# Redesigning a nanobody against the toxin RelE

The target was the addiction module toxin RelE from Bacteroidota, or possibly one domain of it: MKKLFDISFEDDALEFIEKLEPKAAEKVFKILERAQHEQDPKFFSKLTKSIWEFRIKFFGQEYRLLAFWHTEVKSLVICTHGFEKKTQKTPPNEIKKAEERRKNILKEN

The starting binder was a nanobody: QVQLVESGGGLVQPGGSLRLSCAASGFTVGSAFMTWVRQAPGKGPEWIADINIHGETHRDDSTKGRFTISRDNAKNTLYLQMTSLKPEDTALYYCTAEIFTAANIPNGILYRGPGTQVTVSS

The two are predicted to dock like this:
């Protein structure tokens, strides 16, 4: 099966996944792999004009990994960090964190 | 056939309020990433607010909370509630919809309406 995109993980994203219990981490990677092969907004969808999110459900827990598309490397998604979603909306400070990292990584003016 | 038609613009005095509507056909508003954009004469387009398929909204901080995006799935319509209008809000306001497929990610198929004019003047 051909992947739709590759994922590159920033250190904070890997650290978040590594702190999860093993079965939760396994679920995260399973959902990431599905998102790479399926365009299904349940798993991966546009959050803001420039930030995308992976959505993972695991036994009542909801995890998010914030990400963005690289502008020069084709079909590359960069995952900035993850968090456990405790409310219906993505917290504004998580979006701000992802956007600041996006600008630094893409060297945007 | 996908179509977006805005309405609700017009002439309003400073401090006034307007609610813009964006009626959609050919798709459901809940299935698209939708935005409100404005363009003043001689200026580039300015993003105002967006709403994603999950109903989460985000808006430009420069409007200082005066503009609120919402949608009504039953009426298949997107809204922009504007309050405390100022002369610098004078612009053509239009909605956009991005619809994503596996063939088009990360650049969805983009649709926009013709826009509705908002003029804020004494």
């Amino acid at each position: 099966m051909k992947k739709l995109f590759d994922i590159s993980f920033e250190d904070d994203a890997l650290e978040f996944i590594e702190k999860l219990e093993p079965k939760a981490a396994e679920k995260v990677f399973k959902i990431l792999e599905r998102a790479q092969h399926e365009q299904d907004p349940k798993f991966f969808s546009k959050l803001t004009k420039s930030i995308w999110e992976f959505r993972i459900k695991f036994f009542g827990q909801e995890y998010r990994l914030l990400a963005f598309w690289h502008t020069e490397v084709k079909s590359l998604v960069i995952c900035t960090h993850g968090f456990e979603k405790k409310t219906q909306k993505t917290p504004p400070n998580e979006i701000k964190k992802a956007e600041e990292r996006r600008k630094n990584i893409l060297k945007e003016n | 056939q996908v179509q977006l038609v805005e309405s609700g613009g017009g002439l309003v005095q400073p401090g006034g309020s307007l609610r813009l509507s964006c009626a959609a056909s050919g798709f459901t508003v809940g299935s698209a990433f939708m935005t409100w954009v404005r363009q003043a004469p001689g200026k580039g387009p300015e993003w105002i607010a967006d709403i994603n398929i999950h109903g989460e909204t985000h808006r430009d901080d420069s409007t200082k909370g005066r503009f609120t995006i919402s949608r009504d799935n039953a009426k298949n319509t997107l809204y922009l509630q504007m309050t405390s209008l100022k002369p610098e809000d004078t612009a053509l306001y239009y909605c956009t919809a991005e619809i994503f497929t596996a063939a088009n990610i990360p650049n969805g198929i983009l649709y926009r309406g013709p826009g509705t004019q908002v003029t804020v003047s004494s």

The site centred on the target's Ser45 to Lys49 stretch and the neighbouring strand carrying Trp52 and Arg55. The nanobody's CDR1 loop rested on target Lys46 and Thr48. CDR2 spanned the target from Pro41 across Leu47 to Lys85 and Ile95, while CDR3 met Lys46 and an aromatic patch that included Trp52 and Trp69.

Both the structures and the effects on binding came from computation, not experiment. Each trial altered the best design so far, called the parent. Substitutions were always in the nanobody, and numbering runs sequentially along each chain rather than following an antibody scheme.

1. The first trial put tyrosine in place of Phe33 and phenylalanine in place of Asp50. Phe33 had rested on target Lys46 and Thr48, while Asp50 only grazed Leu47 through Lys49. The predicted effect was negative. Tyr33 added a hydrogen bond to the target's Lys49 backbone and Phe50 settled against Leu47 and Thr48, but binder Ile105 lost target Phe44. The added contacts may not have repaid the cost of fitting larger side chains.

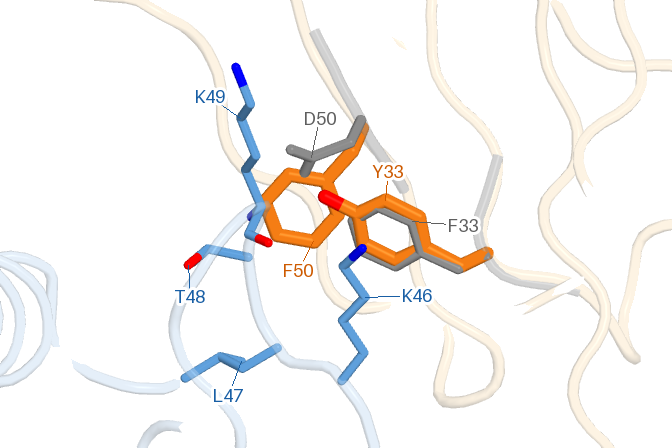
Tyrosine in place of Phe33 and phenylalanine in place of Asp50, with old side chains gray, new ones orange and target Lys46 to Lys49 blue. Dashes in these pictures mark polar contacts in a single prediction; the text counts only contacts that most of the models share.

2. Next came leucine in place of Ile105, a CDR3 residue lying against target Phe44, Trp52 and Trp69. The predicted effect was strongly positive, and this design became the parent. Leu105 kept both tryptophans and exchanged Phe44 for target Gln39. Since the two side chains are hydrophobic isomers, the gain probably came from shape: leucine branches farther from the backbone.

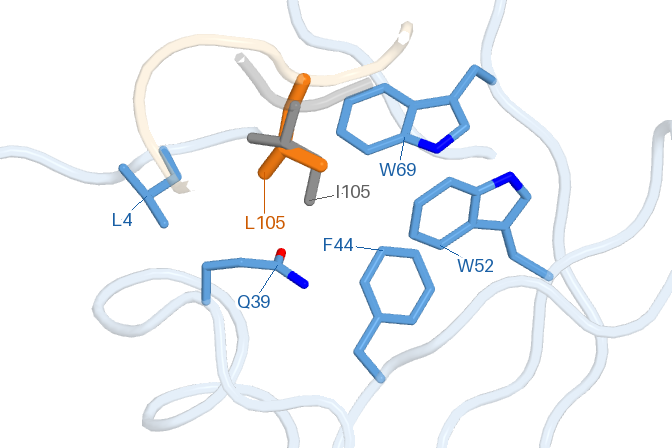
Leucine in place of Ile105, among target Gln39, Phe44, Trp52 and Trp69.

3. Leucine in place of Ala102 enlarged a CDR3 side chain that touched target Leu4. This had a negative predicted effect. Leu102 kept that contact and also reached target Gln39, so the contacts alone did not explain the loss.

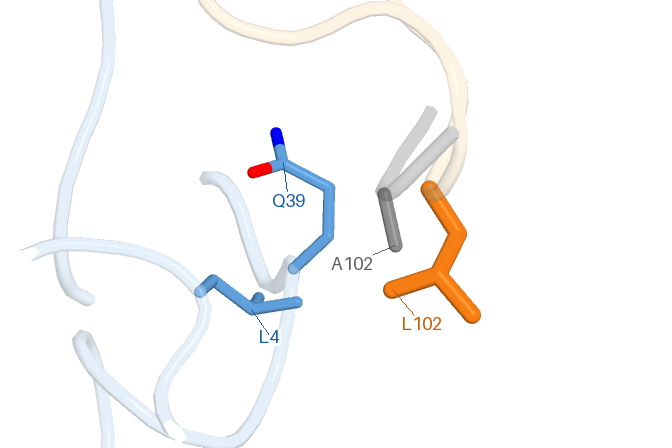
Leucine in place of Ala102, beside target Leu4 and Gln39.

4. Tyrosine in place of Thr101 was paired with threonine in place of Leu105. In CDR3, Thr101 had only brushed target Gln39, whereas Leu105 lay against Gln39, Trp52 and Trp69. The predicted effect was strongly negative. The binder shifted, with Tyr101 meeting target Phe5, Phe44 and Trp52 and forming hydrogen bonds to Ala35, Glu38 and Gln39. Thr105 held no lasting contact. Losing the leucine plausibly outweighed the tyrosine's gains, though either substitution could have done harm.

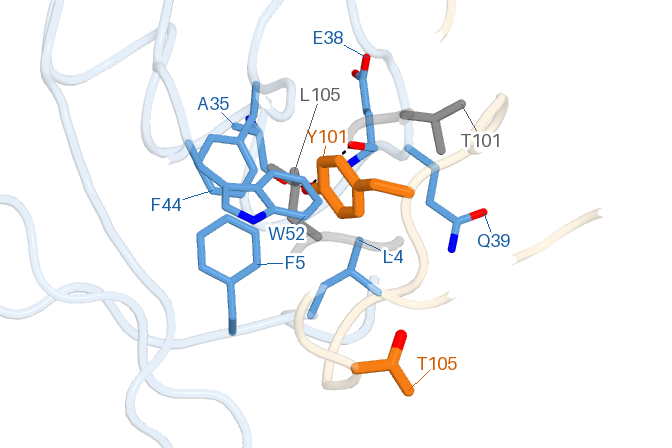
Tyrosine in place of Thr101 and threonine in place of Leu105 near target Phe5, Gln39, Phe44 and Trp52, with the old binder overlaid on the new pose.

5. This trial combined phenylalanine in place of Leu105 with leucine in place of Pro106. Both old residues touched target Trp69, and Leu105 also met Gln39 and Trp52. Together they had a strongly negative predicted effect. Phe105 lay on target Gln39 and Phe44, away from both tryptophans, while Leu106 reached Leu4, Phe5 and Trp69. The ring may have fitted poorly, or the new leucine may have rearranged the loop.

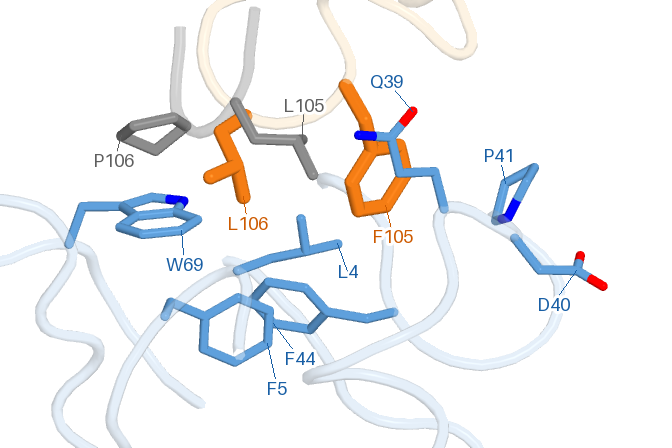
Phenylalanine in place of Leu105 and leucine in place of Pro106 near target Leu4, Gln39, Phe44 and Trp69, with the old binder overlaid on the new pose.

6. Glutamine went in place of Phe33, whose ring in this parent covered target Lys46, Thr48 and Lys49. The effect was predicted to be strongly negative. Gln33 hardly reached the target, and binder Asn52 lost its hydrogen bond to the target's Leu47 backbone. A flexible polar chain probably could not replace a flat surface against the lysines' hydrocarbon stems.

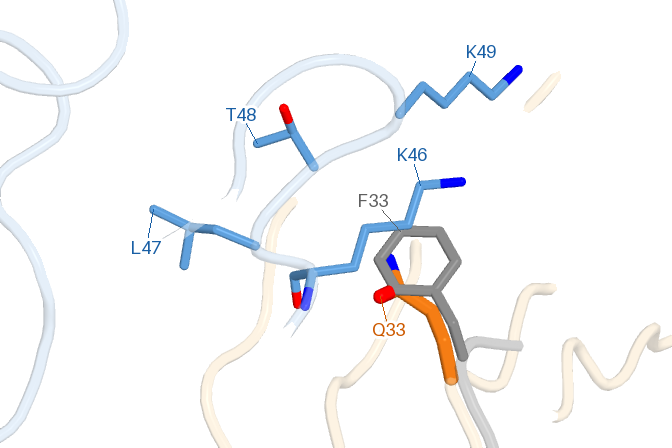
Glutamine in place of Phe33, facing target Lys46 to Lys49.

7. Isoleucine in place of Asp50 came with alanine in place of Glu98. Asp50 had skimmed target Lys49, and Glu98, in CDR3, formed a salt bridge with target Lys46. The predicted effect was strongly negative. No reliable binding arrangement emerged, so new contacts could not be read. Removing the lysine's charge partner was a plausible cause, but it was never tested alone.

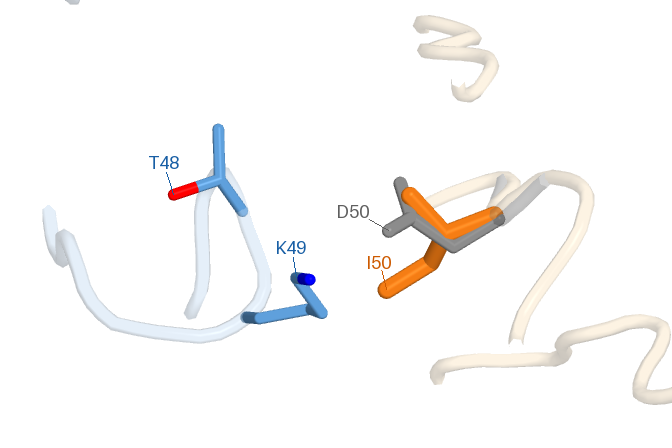
Isoleucine in place of Asp50 near target Thr48 and Lys49, with the variant overlaid on the earlier pose.

8. Leucine in place of Phe33 offered an aliphatic side chain where the ring had met target Lys46, Thr48 and Lys49. A large negative effect was predicted, and the complex could not be modelled with confidence. Taken with the glutamine result, this suggested that the position needed the ring's size and shape as well as its hydrophobicity.

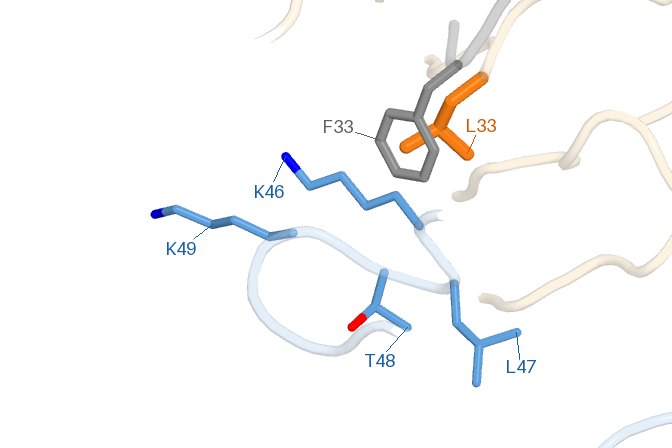
Leucine in place of Phe33, with target Lys46 to Lys49.

9. Arginine in place of Glu56 accompanied tryptophan in place of Phe100. Glu56, in CDR2, had a salt bridge to target Lys85 and a hydrogen bond to Thr90, though it sat near the like-charged Glu53. Phe100 pressed against target Lys46 and Trp52. The pair's predicted effect was strongly negative. Trp100 kept the same partners, while Arg56 touched target Leu47 and bonded to the Thr90 backbone. Binder Asn52 moved its bond from the target's Leu47 backbone to that of Lys46. Charge reversal, extra bulk or both could have been responsible.

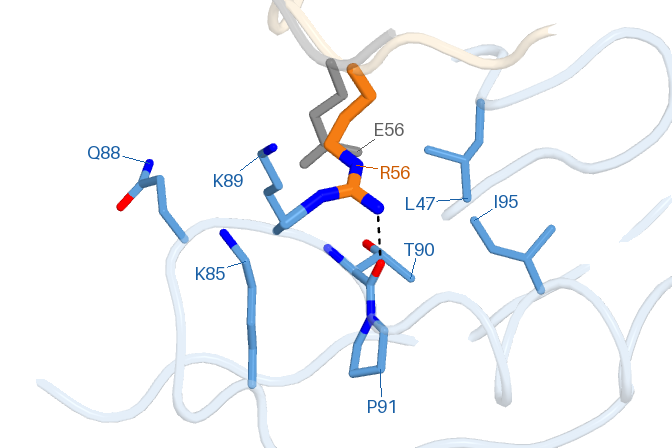
Arginine in place of Glu56, near target Leu47, Lys85 and Thr90.

10. Tyrosine was tried in place of His54, a CDR2 residue that leaned on target Arg55 and hydrogen-bonded to Ser45 and the Pro41 backbone. Its predicted effect was negative. Tyr54 kept the Pro41 bond and the Arg55 contact but merely touched Ser45, and binder Glu56 lost its bond to target Thr90. The compact histidine probably matched the spacing of these polar partners better.

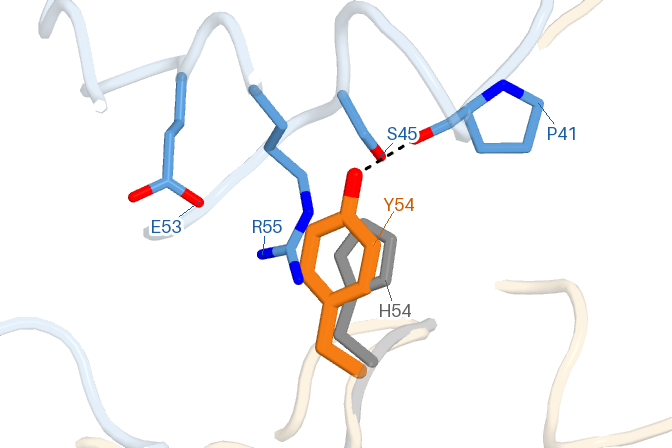
Tyrosine in place of His54, among target Pro41, Ser45 and Arg55.

11. Threonine in place of Phe100 changed the CDR3 residue lying on target Lys46 and Trp52. The predicted effect was large and negative. Thr100 only grazed target Gln39 and Trp52, and hydrogen bonds in CDR2 rearranged. The small side chain apparently could not fill the ring's space.

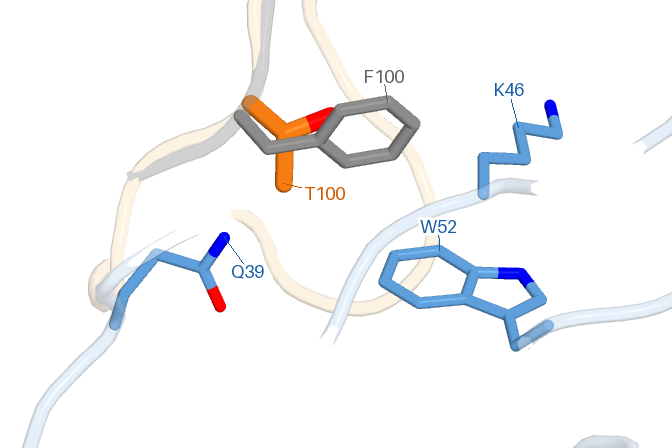
Threonine in place of Phe100, near target Gln39, Lys46 and Trp52.

12. Glutamine went in place of Thr101, which made only glancing contact with target Gln39. The predicted effect proved strongly negative. Gln101 touched the same residue just as lightly, leaving the result unexplained by contacts. Threonine may have helped CDR3 hold its shape.

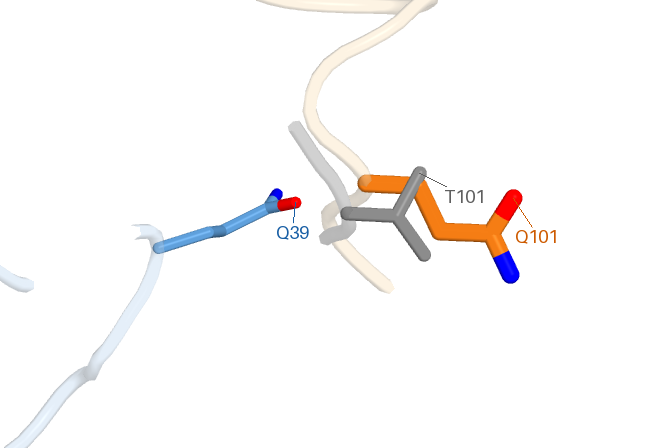
Glutamine in place of Thr101, beside target Gln39.

13. Leucine in place of Phe33 was combined with isoleucine in place of Asp50. The ring had covered target Lys46, Thr48 and Lys49, and the aspartate just reached Lys49. Their predicted effect was strongly negative. Leu33 retained only Lys46, Ile50 took up Thr48, and binder Asn52 lost its bond to target Leu47. Two aliphatic side chains seemingly did not add up to one ring.

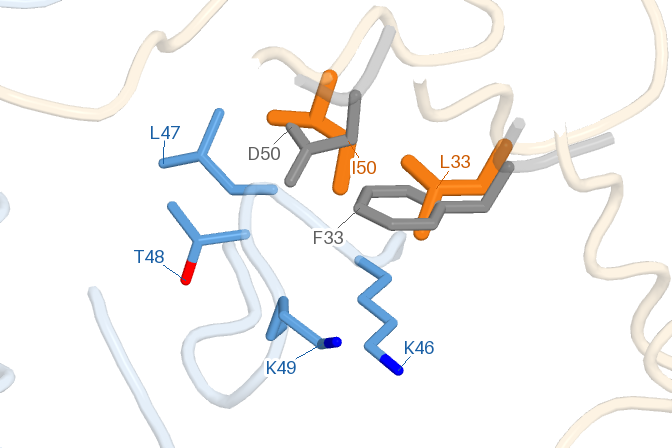
Leucine in place of Phe33 and isoleucine in place of Asp50, facing target Lys46 to Lys49.

14. This trial put valine in place of Ile53, which rested on target Pro41, and arginine in place of Pro106, which rested on target Trp69. The predicted effect was positive, and both were carried forward. Arg106 stayed on Trp69 and added a hydrogen bond to the target's His70 backbone, while Val53 made only faint contact. Binder Ala102 and Leu105 lost target Leu4 and Trp52, respectively. The new bond may have helped, but neither substitution was tested alone.

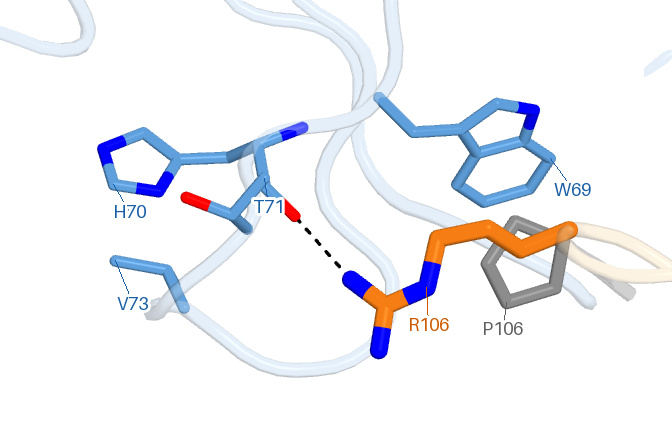
Arginine in place of Pro106, near target Trp69, His70 and Thr71.

15. Tyrosine in place of Phe100 added a hydroxyl to the ring against target Lys46 and Trp52. The predicted effect was roughly neutral, so the parent stayed. Tyr100 kept both contacts and hydrogen-bonded to Lys46, perhaps gaining only enough to offset the hydroxyl's lost contact with water.

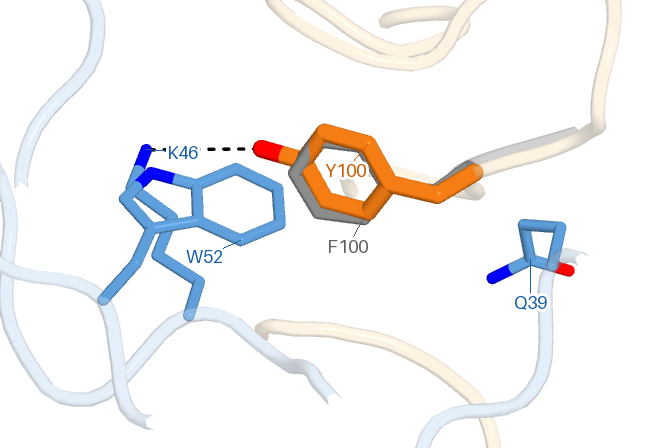
Tyrosine in place of Phe100, near target Gln39, Lys46 and Trp52.

16. Phenylalanine went in place of His58, a CDR2 residue nestled against target Leu47, Thr48 and Ile95. A positive predicted effect made this the new parent. Phe58 kept the same neighbours, and binder Glu56 gained packing against target Thr90 while losing its Lys85 salt bridge. This largely hydrophobic patch probably preferred the less polar ring.

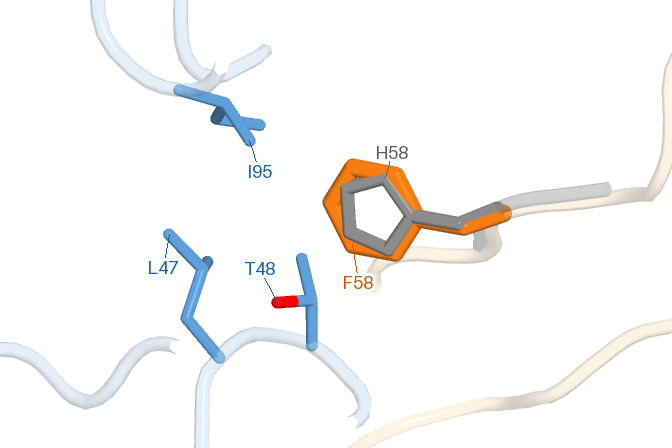
Phenylalanine in place of His58, with target Leu47, Thr48 and Ile95.

17. Tryptophan in place of Thr35 came with glutamine in place of Glu56. Thr35 had no persistent target contact, while Glu56 lay along target Lys89 and Thr90, bonding to the latter's backbone and side chain. The predicted effect was strongly negative. Gln56 kept the packing but only the backbone bond, and Trp35 found no steady partner on the target. The missing bond or charge, or crowding within the nanobody, might have explained the drop.

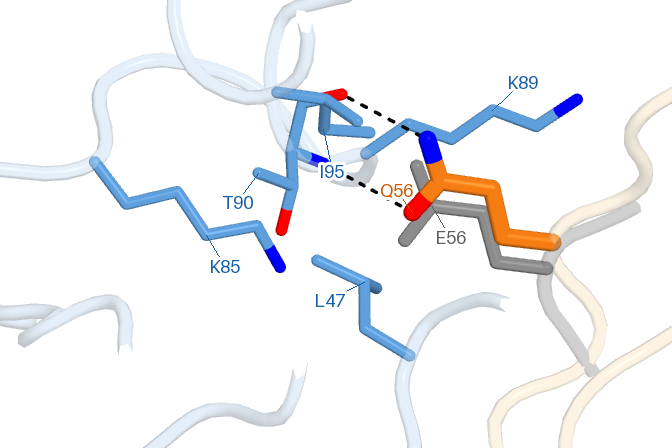
Glutamine in place of Glu56, near target Lys85, Lys89 and Thr90.

The best design came from trial 16 and carried Val53, Phe58, Leu105 and Arg106. Their combined predicted effect relative to the start was strongly positive, and the interface was modelled with confidence.

Its sequence was: QVQLVESGGGLVQPGGSLRLSCAASGFTVGSAFMTWVRQAPGKGPEWIADINVHGETFRDDSTKGRFTISRDNAKNTLYLQMTSLKPEDTALYYCTAEIFTAANLRNGILYRGPGTQVTVSS

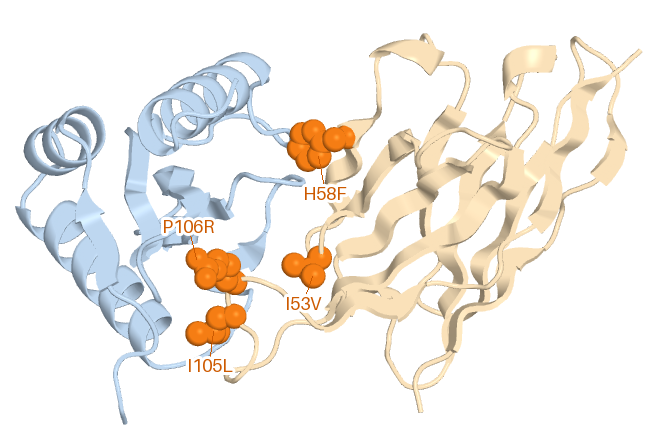
The final complex, with the target pale blue, the binder pale orange and side chains that differ from the start as orange spheres.

Against RelE, the predictions favored a binder that laid aromatic rings along the target's Lys46 to Thr48 stretch: phenylalanine at binder positions 33 and 58, and phenylalanine or tyrosine at 100. Polar contacts surrounded them, with binder Glu98 pairing with target Lys46, Asn52 bonding to the Leu47 backbone, His54 to Pro41, Ser45 and Arg55, and Glu56 to Thr90. Near target Trp69, they favored leucine at 105 and arginine at 106, the latter tested only alongside valine at 53.

The changes to avoid were removing the ring at 33 or 100 and enlarging His54, Thr101 or Ala102. Replacing Asp50, Glu56 or Glu98 also fared poorly, though always in paired substitutions. Extra contacts alone were an unreliable guide: the single substitutions that improved predicted binding kept roughly the same size while adjusting shape or polarity.